# A nanobody against a polymorphic toxin domain

The starting design is a 119-residue nanobody, modelled with all three CDR loops against its target, a polymorphic toxin type 50 domain-containing protein from Bacillota.

Target sequence: MLTGDADKLLDEFAATGTKVSEYKERVDFGQCIGKFYNIKTGLYEETTMGMITYGKNGAHIIPSNPNVY

Starting nanobody: QVKLQESGGGLVQPGGSLRLSCASSVPLSSIRLYGWYRQAPGKQRELVAGINSYGRTNYADSVKGRFTISRDDAKNTVFLQMNSLTTEDTAVYYCNARDVEYGRLVDYWGQGTQVTVSS

Residues are numbered sequentially along each chain, without an antibody numbering scheme. CDR1 and CDR2 sit against the target's short helix, L10 to F13, and the loop that follows. CDR3 lies across the target's K19, E22, Y23, E25 and Y54. The nanobody has a Y54 of its own, in CDR2.

All structures and effects here come from computational prediction, and none has been measured. Each mutant is built from, and compared with, the best design so far, called the working design.

## Around the CDR loops

The first mutant combines L33F in CDR1 with Y102G in CDR3. Following these mutations, the complex is predicted to be more stable. L33 rests against the target's T16, and the larger phenylalanine reaches A15 as well. Position 102 makes no lasting contact either way. Elsewhere, the nanobody's R56 leans onto the target's E12, while its R32 loses a hydrogen bond to the backbone of the target's D11. The ring may fill its space better, but neither mutation can be credited alone. Both enter the working design.

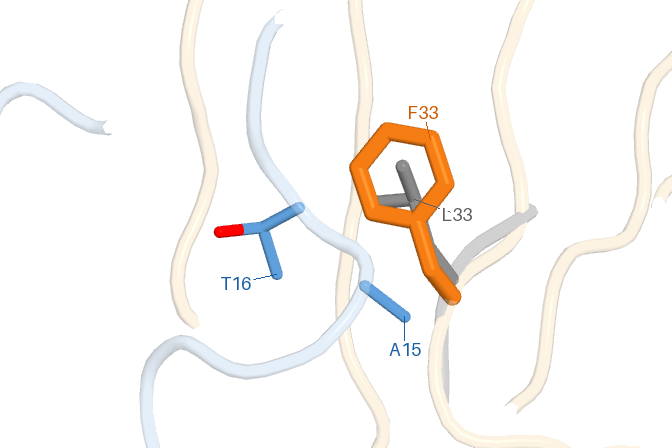
L33F beside the target's A15 and T16, with the old side chain gray, the new one orange and target residues blue. In every panel, a dashed line is a polar contact in that particular model; some don't hold up in repeat predictions, and the text doesn't count them.

Should N58H in CDR2 and R104T in CDR3 be made together, predicted recognition of the target deteriorates. N58 only grazes the target's T16, and histidine finds no stable contact. R104 lies along the target's E22 and Y23 and forms a salt bridge with E22, whereas the short, neutral threonine keeps only Y23. Losing E22 is the likelier cause, though the pairing leaves that open.

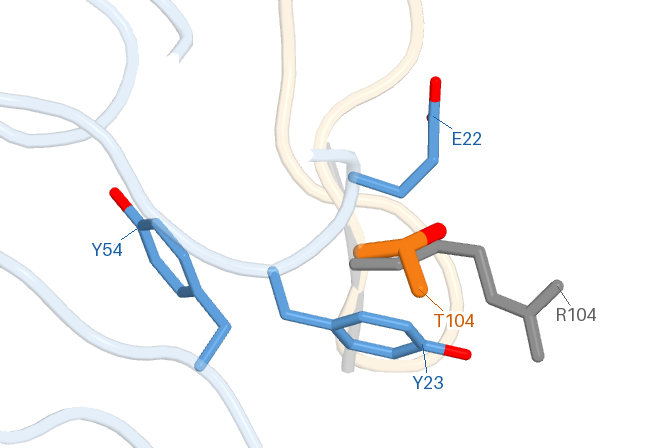
R104T with the target's E22, Y23 and Y54.

As a result of Y54R and R56L, both in CDR2, predicted affinity decreases. The nanobody's Y54 sits against the target's D11 and E12; arginine stays against E12 and forms a salt bridge with D11. Leucine at 56 keeps the contact with the target's F13 but gives up R56's packing and salt bridge with E12. Moving the positive charge along this acidic helix appears to be a poor trade, though losing the tyrosine ring could also matter.

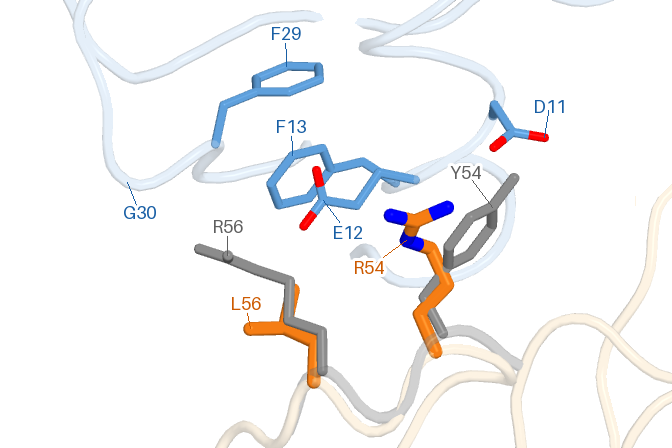
Y54R and R56L with the target's D11, E12, F13, F29 and G30.

## Along CDR3

For G103F, the predicted change in binding is essentially none. Glycine skims the target's Y23, Y54 and G55, while phenylalanine settles against its G55 and K56. Across the interface, the nanobody's R32 regains its backbone hydrogen bond and its R56 loses packing against the target's E12. There is room for a ring here but no evident reward, so glycine stays.

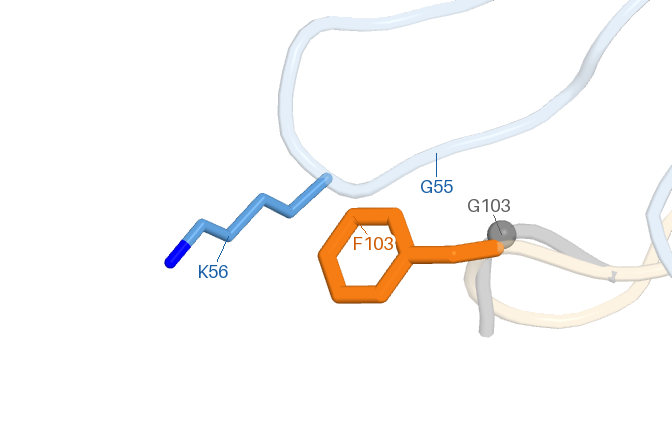
G103F with the target's G55 and K56.

Following R104K, the modelled complex is about equally stable. Lysine still lies along the target's E22 and Y23, although the salt bridge is gone, and the nanobody's R32 and R56 shift as they do with G103F. A long, positive side chain seems to be enough without that particular bridge. The working design keeps arginine.

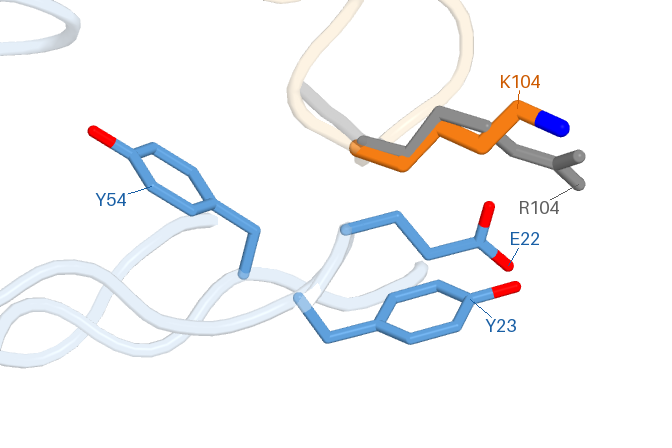
R104K with the target's E22, Y23 and Y54.

Should L105F be made, predicted recognition deteriorates sharply. L105 nestles among the target's A15, K19, E22, E25 and Y54, and its backbone hydrogen-bonds to that of E22. With phenylalanine, the nanobody can no longer be placed reliably, so there are no new contacts to read. The site probably fits leucine too closely to accept a rigid ring.

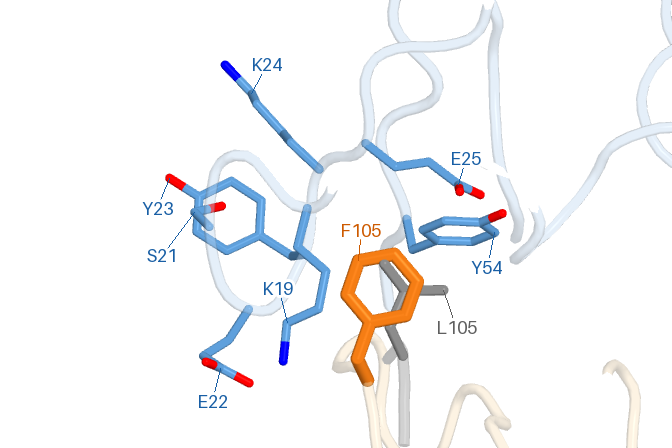
L105F with the target's K19, S21, E22, Y23, K24, E25 and Y54.

As a result of R98K together with L105F, predicted affinity falls steeply. R98, also in CDR3, normally touches the target's A15 and hydrogen-bonds to the backbone of G17, but this mutant has no dependable binding arrangement. Since L105F does as much alone, we learn little about lysine at 98.

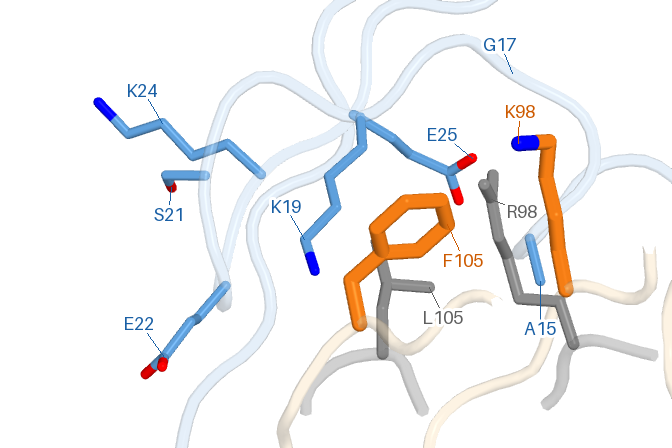
R98K and L105F with the target's A15, G17, K19, S21, E22, K24 and E25.

With G103S, predicted binding is about unchanged. Serine replaces glycine's faint contacts by resting on the target's G55 and hydrogen-bonding to its backbone, and the nanobody's R32 and R56 shift as before. An extra hydrogen bond need not be a net gain, perhaps because water would satisfy the same groups anyway. The mutation is not kept.

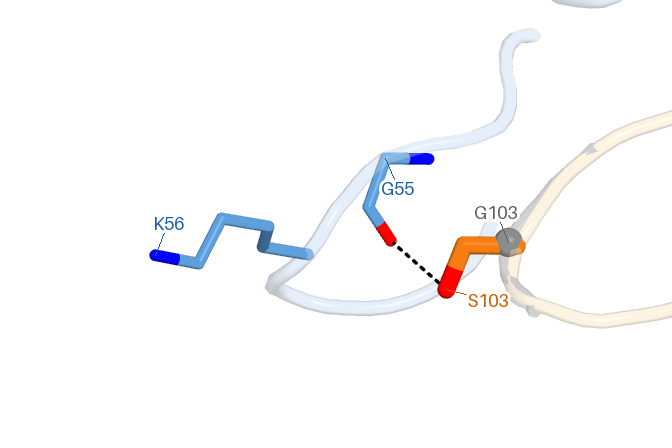
G103S with the target's G55 and K56.

## Side chains facing the target's charges

Following R56Q in CDR2, the complex is predicted to be far less stable. Arginine lies against the target's E12 and F13 and pairs with E12's negative charge. Glutamine is shorter and neutral, and the mutant's placement becomes uncertain. Together with the earlier mutant containing R56L, this suggests that the arginine helps anchor CDR2.

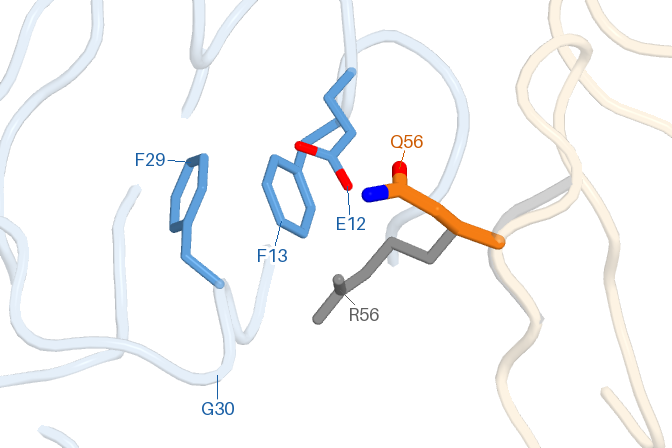
R56Q laid onto the working design's pose, with the target's E12, F13, F29 and G30.

Should R104F be made in CDR3, predicted recognition deteriorates. The ring touches the target's E22 but loses both Y23 and the salt bridge. Threonine keeps only Y23, phenylalanine only E22, and lysine both, so position 104 seems to favor a flexible, positive side chain that spans the pair.

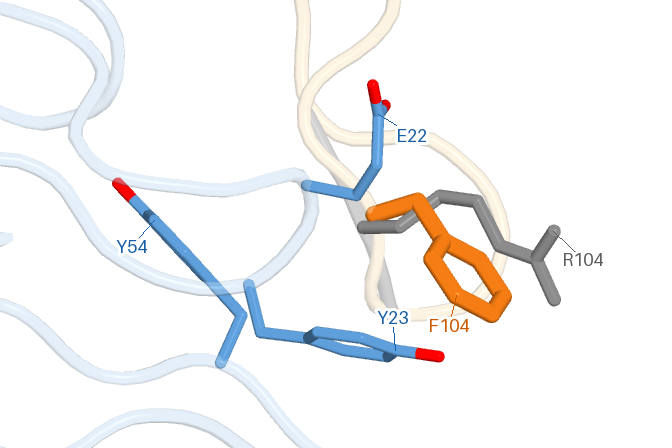
R104F with the target's E22, Y23 and Y54.

As a result of D107H in CDR3, predicted affinity decreases greatly. D107's contact is a salt bridge with the target's K19. Histidine offers no negative charge, and the model finds no convincing way to seat the mutant. This charge pair may help hold CDR3 in position.

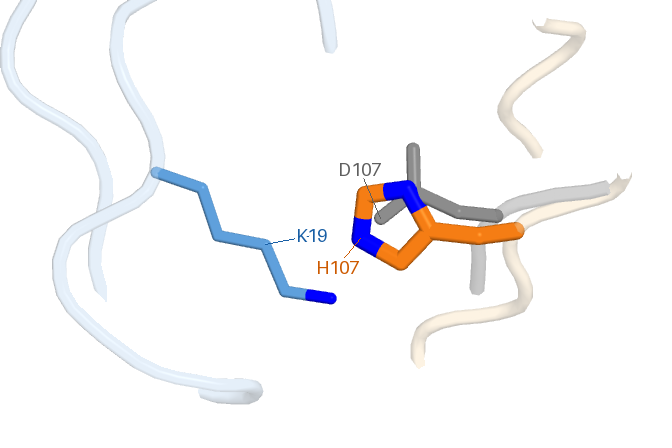
D107H laid onto the working design's pose, with the target's K19.

For L105K, the predicted change in binding is a large decrease. Lysine might seem a good partner for the target's E22 and E25, but leucine's site also includes A15, Y54 and the positive K19, and the mutant has no well-defined position on the target. As with phenylalanine, the likely problem is losing leucine's compact, nonpolar fit.

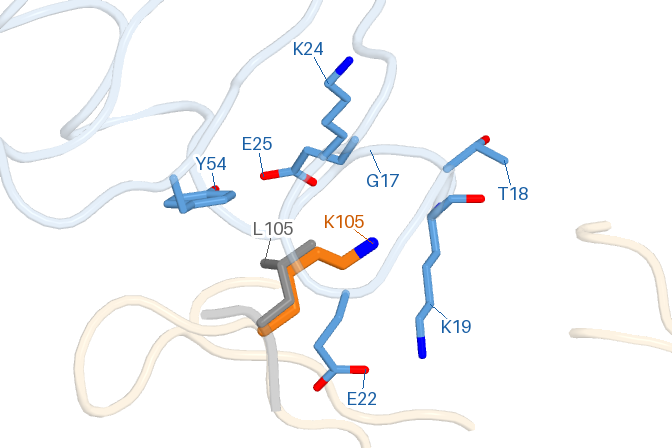
L105K with the target's G17, T18, K19, E22, K24, E25 and Y54.

## Facing the helix and the loop beyond it

Following N52T in CDR2, the complex is predicted to be more stable. Asparagine hydrogen-bonds to the backbone of the target's E12, whereas threonine rests against T16. The nanobody's R32 recovers its hydrogen bond to the backbone of the target's D11, while F33 and R56 lose their packing against the target's A15 and E12, respectively. The R32 and R56 shifts also occur in neutral mutants, so the gain more plausibly comes from threonine's small, branched side chain fitting against T16. N52T joins the working design.

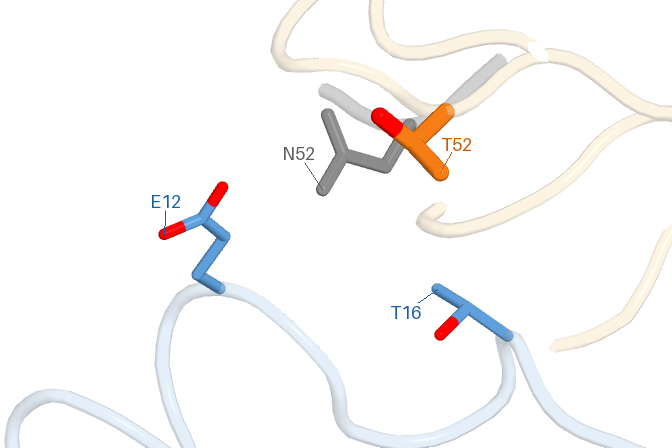
N52T with the target's E12 and T16.

Should R98D be made in CDR3, predicted recognition deteriorates. Aspartate only brushes the target's A15 and loses arginine's hydrogen bond to the G17 backbone. It is probably too short, and it cannot donate a hydrogen bond to a backbone carbonyl. R98 stays.

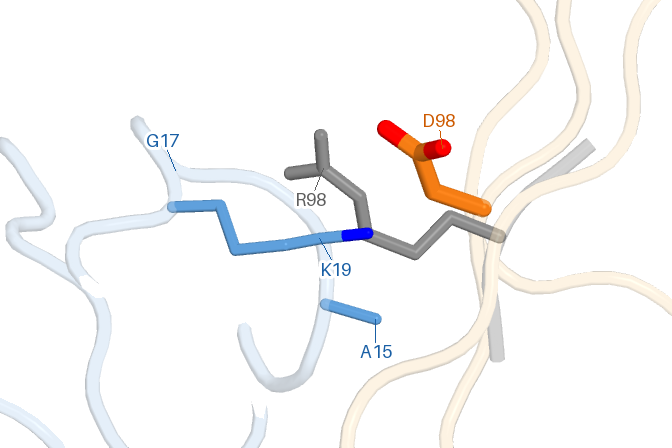
R98D with the target's A15, G17 and K19.

As a result of T52D combined with L105F, predicted affinity drops heavily. The mutations replace the threonine beside the target's T16 and the leucine at the heart of the CDR3 contact, and no trustworthy arrangement emerges. L105F is again sufficient to explain the result, leaving aspartate at 52 unresolved.

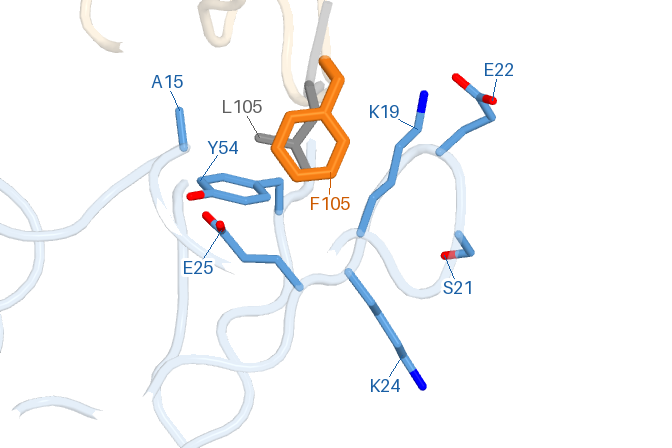
L105F with the target's A15, K19, S21, E22, K24, E25 and Y54.

With S53K in CDR2, predicted binding increases. Serine has no persistent contact with the target, and lysine only just reaches its D11. So faint a contact does not explain the gain, although extra positive charge near the acidic helix may help. S53K is kept.

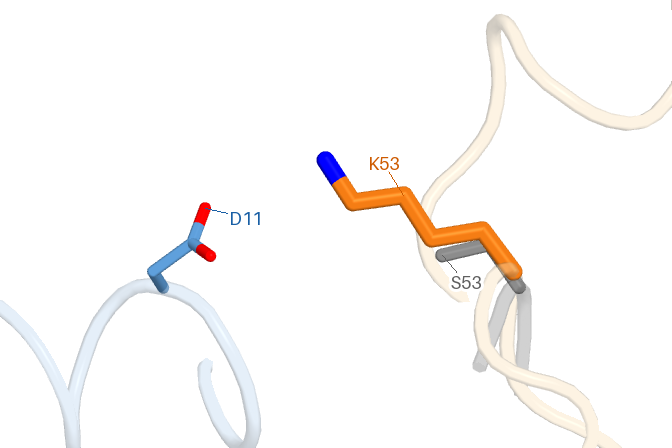
S53K with the target's D11.

## What this target wants

The best design carries L33F, N52T, S53K and Y102G. It is predicted to bind far better than the starting nanobody, with moderate confidence in the modelled interface.

Final nanobody: QVKLQESGGGLVQPGGSLRLSCASSVPLSSIRFYGWYRQAPGKQRELVAGITKYGRTNYADSVKGRFTISRDDAKNTVFLQMNSLTTEDTAVYYCNARDVEGGRLVDYWGQGTQVTVSS

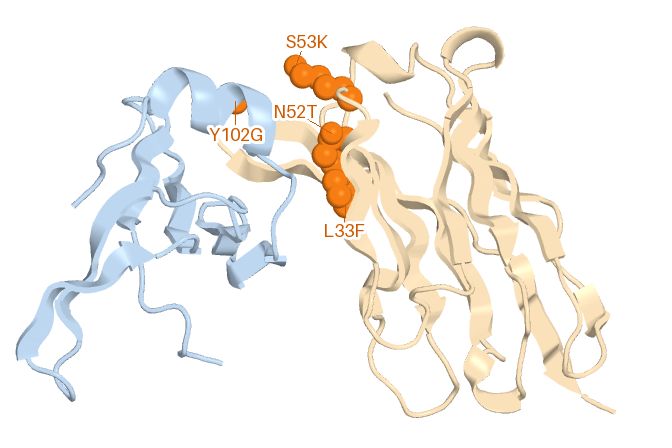
The final complex, with the target pale blue, the nanobody pale orange and side chains that differ from the start as orange spheres.

In CDR3, the predictions favor leucine at 105, an acidic residue at 107 opposite the target's K19, and a long hydrogen-bond donor at 98 that reaches the target's G17 backbone. Position 104 suits arginine or lysine, spanning the target's E22 and Y23. Position 103 accepts glycine, serine or phenylalanine about equally.

Along the target's helix, they favor positive charge: the nanobody's R56 against E12 and F13, and K53 near D11. The nanobody's R32 and Y54 also hydrogen-bond to this helix, though neither is tested alone. Beside the target's T16, threonine is favored at 52, and phenylalanine at 33 is supported only in combination with Y102G.

The predictions argue most strongly against putting a ring or a positive charge at 105, and against giving up the salt bridges at 56 and 107.